User: The target is an anti-sigma factor antagonist: MDRGERNAEPGRVVLRPAGEIDMATAGEFEATLTEALHRPGVREVVVDLAAVRFLDSSGVRVLVHGVSVGRERDVTLRVTDPQPGVARVLRITGVNTLLGFADSDSDSDAGRPVARGWRGLD

The starting minibinder is: PPSKEDRKNFKDYKEAVRKAPSKEAIAKADAKIFDVIENIEDPEAKKELRELFLEFIDALYPRQ

Folding the sequences together gives this model.
Amino acid sequence: MDRGERNAEPGRVVLRPAGEIDMATAGEFEATLTEALHRPGVREVVVDLAAVRFLDSSGVRVLVHGVSVGRERDVTLRVTDPQPGVARVLRITGVNTLLGFADSDSDSDAGRPVARGWRGLD
Amino acid sequence: PPSKEDRKNFKDYKEAVRKAPSKEAIAKADAKIFDVIENIEDPEAKKELRELFLEFIDALYPRQ
Repeated sequence: MDRGERNAEPGRVVLRPAGEIDMATAGEFEATLTEALHRPGVREVVVDLAAVRFLDSSGVRVLVHGVSVGRERDVTLRVTDPQPGVARVLRITGVNTLLGFADSDSDSDAGRPVARGWRGLD
Repeated sequence: PPSKEDRKNFKDYKEAVRKAPSKEAIAKADAKIFDVIENIEDPEAKKELRELFLEFIDALYPRQ
């Protein structure tokens, strides 16, 4: 948990949960995320999901709550590297649009106008 | 607004989760409701069901 948080940037914390985030483990994940979001001097928390094989509604709730905590504390919560199944859950539930999670794109204006109607949170 | 069928599926989801004896039962119920949400074509109906879903799961899990 915390021991993997050696970062060179003093306002940024990286969390690397692993395995399954479900009813049995979500409480520990939430405690870790909330602690990071409340840490003095933190401006950004990144949750690296590369080692997470499964995420259910318990995990979705933790992320949504984390976004709210981050907004209250002016801390950006971001996720990276979700495996395909987890990425699908984040898209279906809408969490990806709350997290500042964006596809790699060199210029956001160069995108097609297909789904650009909602930009209020940018 | 969500269709009658979508509202019924959400009602069934809530009941399944309340009775769920295990994380496997939760995962099974989640898979069904995620499929329901994904298939909603009306953006406002989809958003409404997402909000109901998140409100429900927040009420079930103890605050940390």

How does it sit?

Reply: Its second and third helices form the interface. Binder F34, I37 and F53 cover a patch around target I92 and T93, while I57 lies against target S57 and R61. Binder K23 and E38 form salt bridges with target D22 and R88, respectively. All structures and outcomes here are computed predictions, not measurements.

User: What does the first trial, F53L, do?

Reply: Predicted affinity is about the same. Leucine only grazes target T93, where phenylalanine rested, while binder I57 gains target V60. The start remains the current lead.

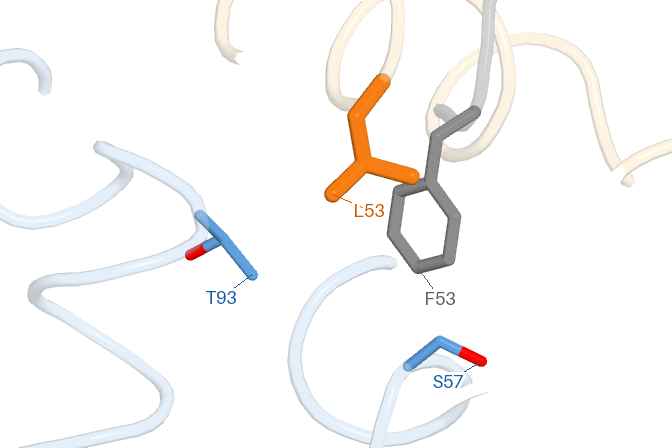
F53L near target S57 and T93, with the old side chain gray, the new one orange and target residues blue. Each close-up shows one of several predicted models, with close polar atoms joined by dashes; the discussion ignores those that don't recur across predictions.

User: And R50F?

Reply: It underperforms in silico. Phenylalanine still meets target T93 and G94 but cannot donate arginine's hydrogen bond to the target I92 backbone, which probably explains the loss.

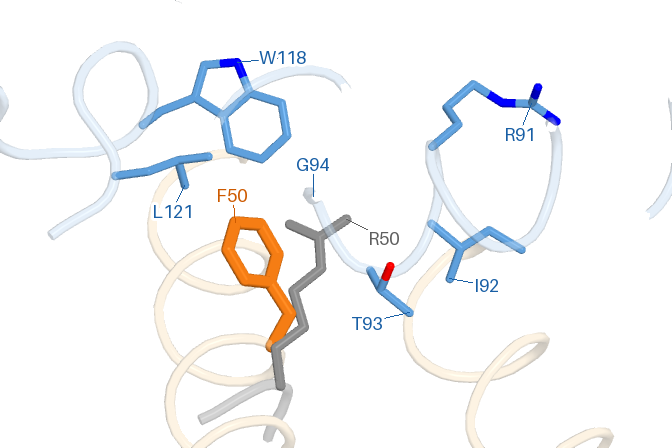
R50F beside target I92, T93 and G94.

User: What about E38F/R50G?

Reply: It is predicted to impair binding severely, and no reliable pose emerges. Removing both the salt bridge to target R88 and the hydrogen bond to target I92 is a plausible cause.

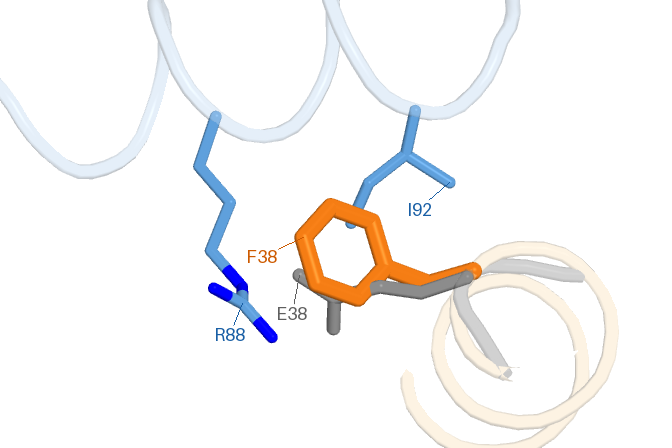
E38F, laid onto the earlier pose, near target R88 and I92.

User: K23N/P62W?

Reply: The predicted effect is neutral. Asparagine trades the salt bridge with target D22 for hydrogen bonds to the backbone of target M23 and A24, perhaps an even exchange. Binder position 62 has no lasting contact either way.

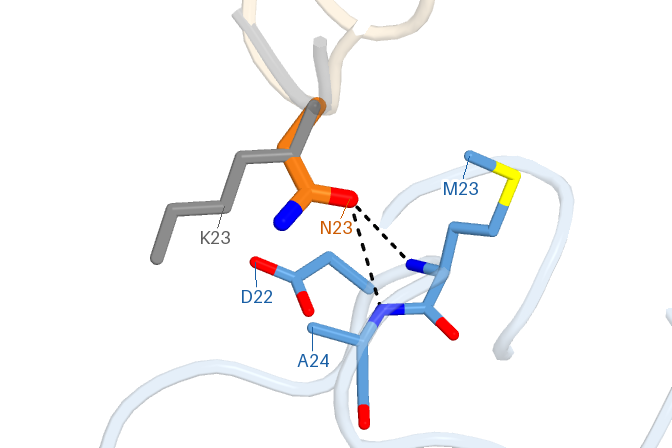
K23N beside target D22, M23 and A24.

User: How does R50Q fare?

Reply: It outperforms the start in silico and becomes the current lead. Glutamine keeps the hydrogen bond to target I92 and the contact with T93, giving up G94. A shorter, uncharged donor may suit this stretch of backbone better.

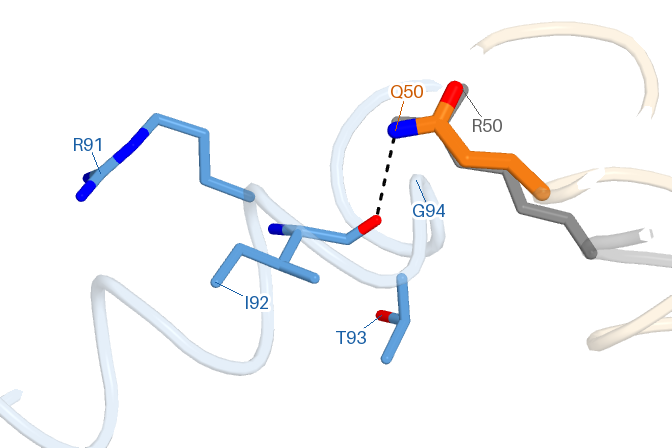
R50Q beside target I92, T93 and G94.

User: And K23M/I57S?

Reply: Predicted affinity is lower. Methionine exchanges salt bridges with target E20 and D22 for contact with target M23 and A24. Serine scarcely reaches target R61, whereas isoleucine lay against target S57 and R61. Either loss could matter.

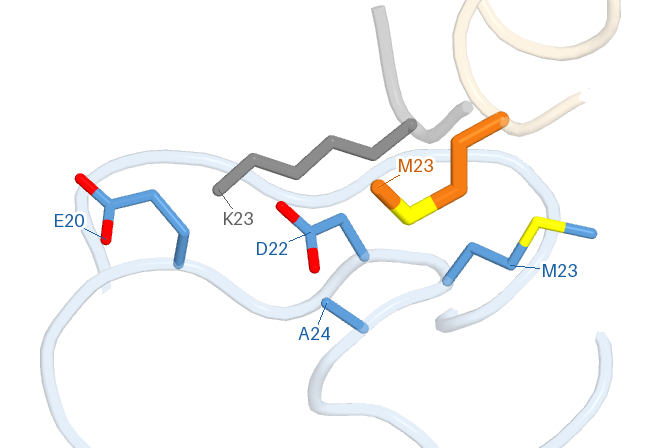
K23M among target E20, D22, M23 and A24.

User: R63K?

Reply: It ties with the current lead in silico and is not kept. Both long, positive side chains rest against target H65.

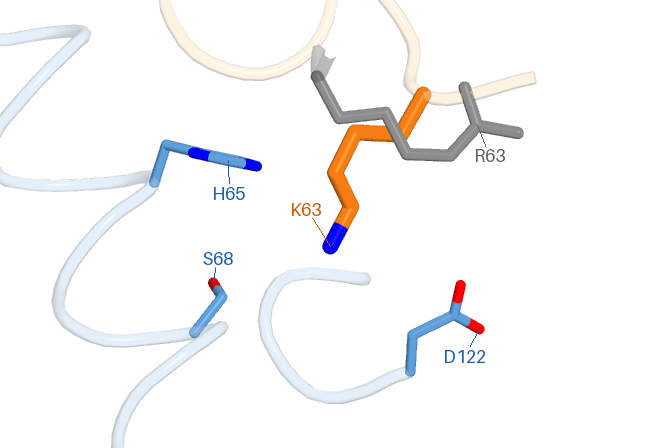
R63K near target H65, with the old binder laid onto the new pose.

User: What does D58L/Y61P do?

Reply: It is expected to enhance affinity, and both changes join R50Q in the current lead. Leucine keeps aspartate's contact with target V64 and adds H65, plausibly suiting valine better than a charge does. Proline gives up tyrosine's contact with target R61, which now hydrogen-bonds to the binder I57 backbone. Neither change can be credited alone.

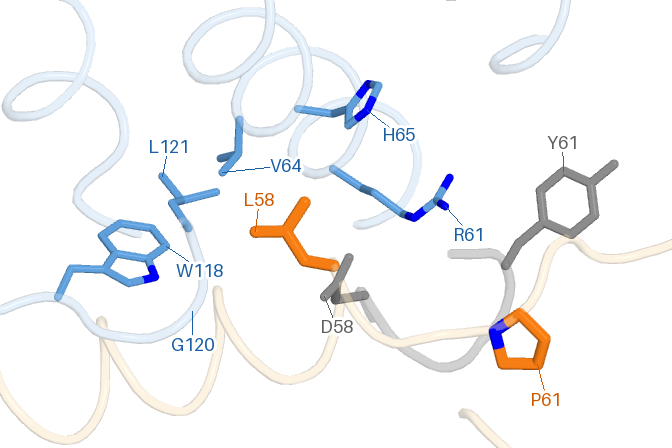
D58L/Y61P near target R61, V64 and H65.

User: Q50H/L54F?

Reply: The predicted effect is strongly negative. Histidine retains glutamine's contacts, while binder position 54 moves from target W118 to V64, T93, G94 and V95. Binder D35 loses a salt bridge with target R88, but the contacts do not clearly explain so large a drop.

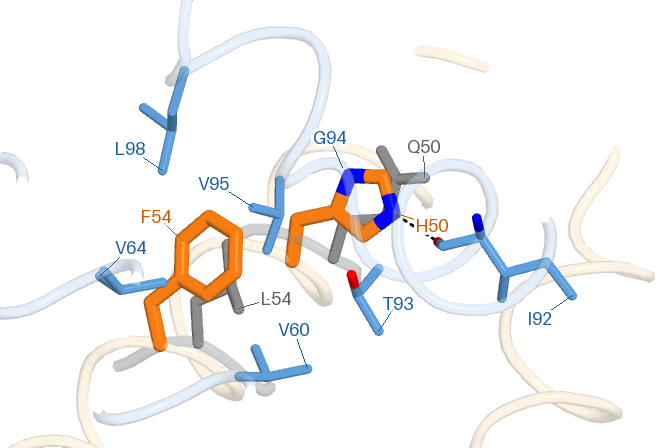
Q50H/L54F near target V64, I92, T93 and V95.

User: How about F53P/L58K?

Reply: It is expected to reduce affinity sharply, and the binder cannot be placed reliably. Proline may disrupt the helix where phenylalanine met target S57 and T93, and lysine brings a charge where leucine met target V64 and H65.

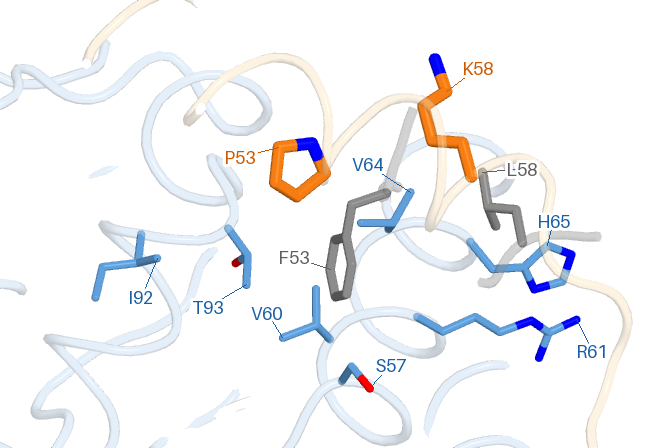
F53P/L58K with target S57, V64, H65 and T93.

User: And F53H/E55F?

Reply: This pair underperforms in silico. Histidine keeps little of phenylalanine's contact with target S57 and T93, and binder position 55 has no consistent partner before or after. The smaller, more polar ring at 53 may be responsible, though it is not tested alone.

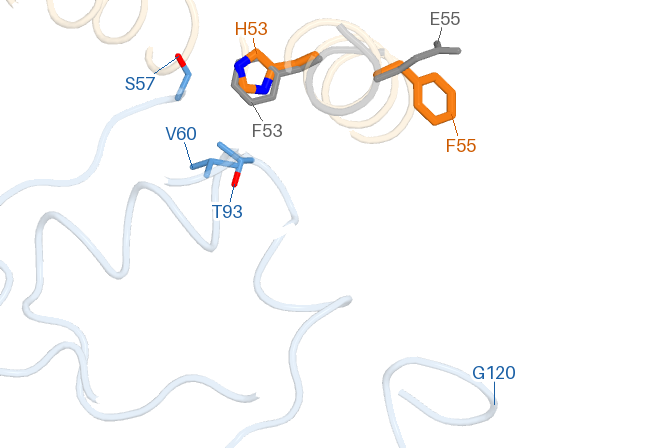
F53H/E55F with target S57, T93 and G120.

User: K23R/L54W?

Reply: Predicted binding is essentially unchanged, so the current lead stays. Arginine keeps the salt bridge to target D22 and adds E20. Tryptophan extends from target W118 to V64, T93, G94 and L98, and hydrogen-bonds to the T93 backbone. Broader contact need not make a better design.

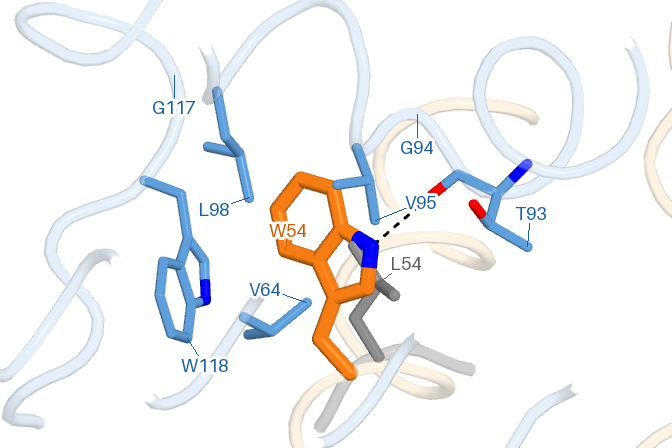
L54W among target V64, T93, L98 and W118.

User: What about L54Q/I57Y?

Reply: It is predicted to impair binding. Glutamine leaves target W118 and hydrogen-bonds to the backbone of target T93 and G94. Tyrosine hydrogen-bonds to target S57 but loses isoleucine's contact with V60. The new polar bonds may not repay the lost nonpolar packing.

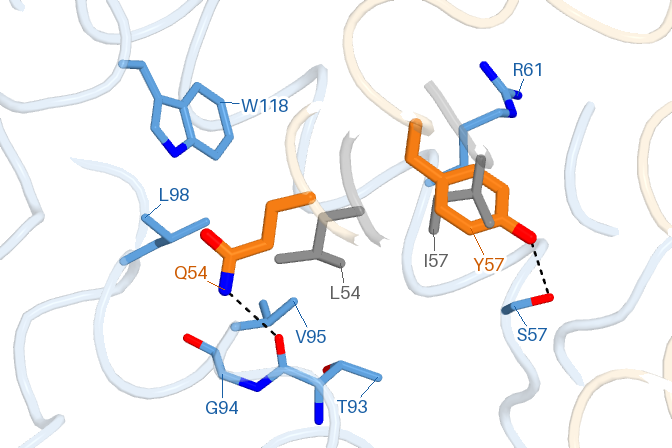
L54Q/I57Y near target S57, R61, T93 and G94.

User: F34Y?

Reply: The predicted effect is negative. The ring still covers target V89, I92 and T93, although binder F53 loses target S57. The added hydroxyl may be costly to bury in this largely nonpolar patch.

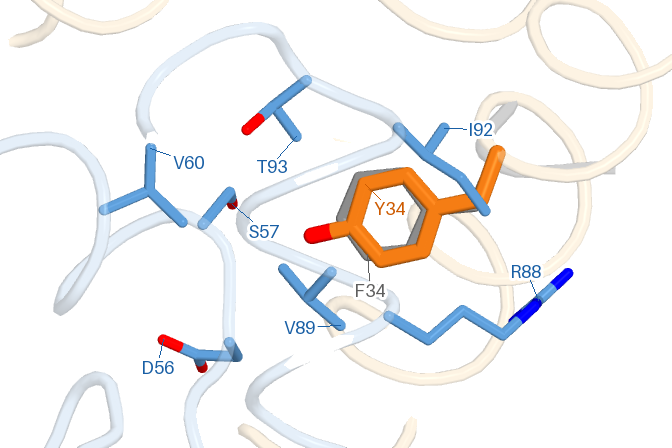
F34Y against target V89, I92 and T93.

User: And K23M/Q50F?

Reply: Predicted affinity is far lower, with no dependable pose. The new side chains can supply neither the salt bridge to target D22 nor the hydrogen bond to target I92, which may account for it.

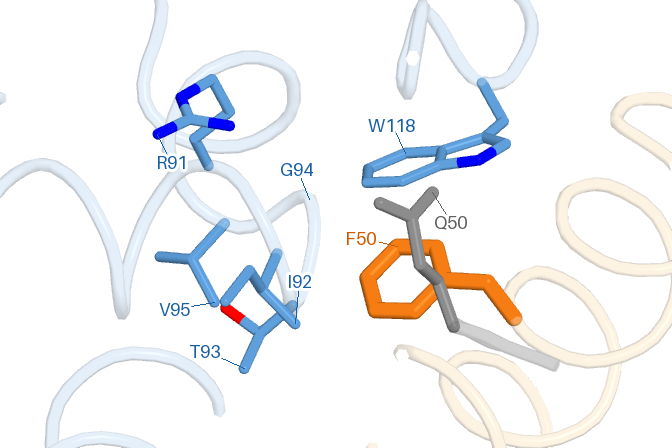
Q50F with target R91, I92 and T93.

User: How does I57L/L58Y fare?

Reply: It is predicted to improve binding, and both changes enter the current lead. Leucine keeps isoleucine's contacts with target V60 and R61 and adds S57. Tyrosine reaches beyond target V64 and H65 to S68, W118 and L121, hydrogen-bonding to S68 and, through its own backbone, to H65. Its ring and hydroxyl seem suited to this mixed surface, though either change may contribute.

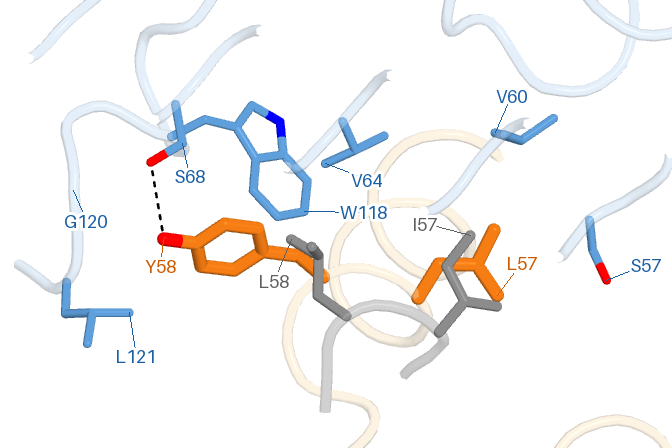
I57L/L58Y among target V60, V64, S68, W118 and L121.

User: S22V?

Reply: It underperforms badly in silico. Both residues merely brush target M23, while binder K23 and L60 lose packing against target D22 and R61, respectively. Direct contacts explain little; perhaps serine stabilizes the start of the second helix in a way valine cannot.

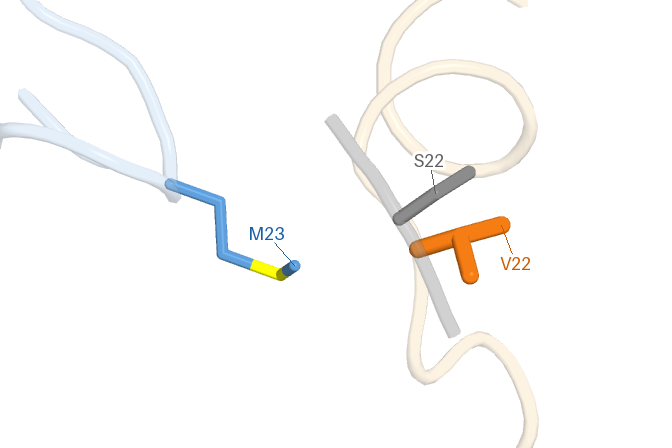
S22V near target M23.

User: And Y58N/L60Q?

Reply: This is expected to reduce affinity. Of tyrosine's partners, asparagine keeps only target V64. Glutamine largely loses leucine's hold on target R61, and the backbone hydrogen bonds to that arginine from binder positions 57 and 60 disappear. This end of the interface probably loosens.

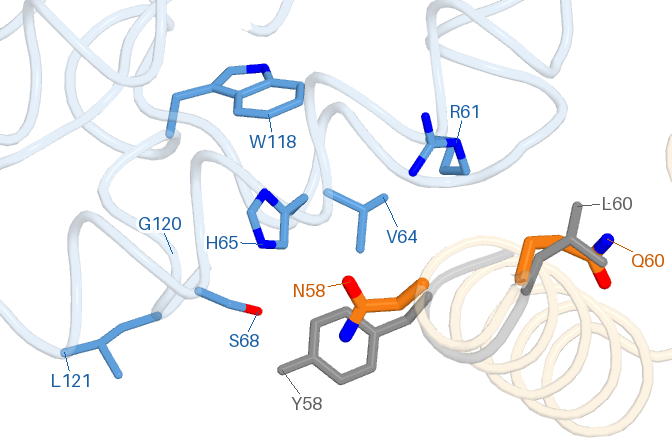
Y58N/L60Q near target R61, V64, H65 and S68.

User: Which design ranks highest overall?

Reply: The one carrying R50Q/I57L/D58Y/Y61P, which far outperforms the start in silico and has a confidently predicted interface: PPSKEDRKNFKDYKEAVRKAPSKEAIAKADAKIFDVIENIEDPEAKKELQELFLEFLYALPPRQ

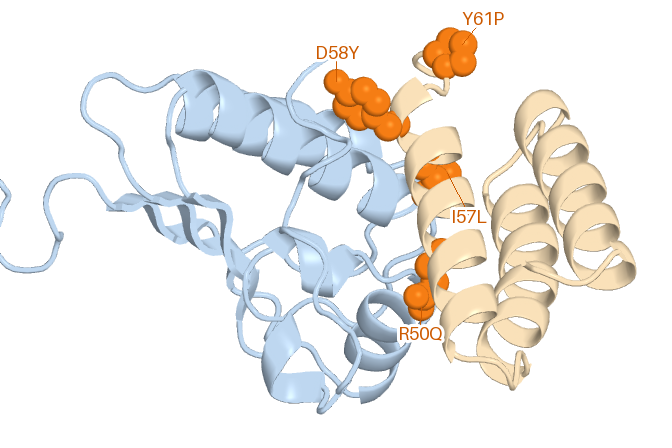
The final complex, with the target pale blue, the binder pale orange and side chains that differ from the start as orange spheres.

User: What does this target want from a binder?

Reply: The predictions favor nonpolar packing with a few well-placed polar groups. Binder F34, I37 and F53 cover the patch around target I92 and T93, binder L54 meets target V95 and L98, and binder L57 meets target V60 and R61. Alongside L57, they favor tyrosine at 58, spanning target V64, S68 and W118.

At binder position 50 they favor glutamine, a neutral donor to the target I92 backbone. Binder D30 hydrogen-bonds to target S57, E38 pairs with target R88, and K23 pairs with target E20 and D22, although asparagine or arginine at 23 appears tolerated.

They disfavor valine at binder position 22, tyrosine at 34 and phenylalanine at 50. Less certainly, because these came in pairs, they also disfavor proline or histidine at 53, serine or tyrosine at 57, and lysine or asparagine at 58.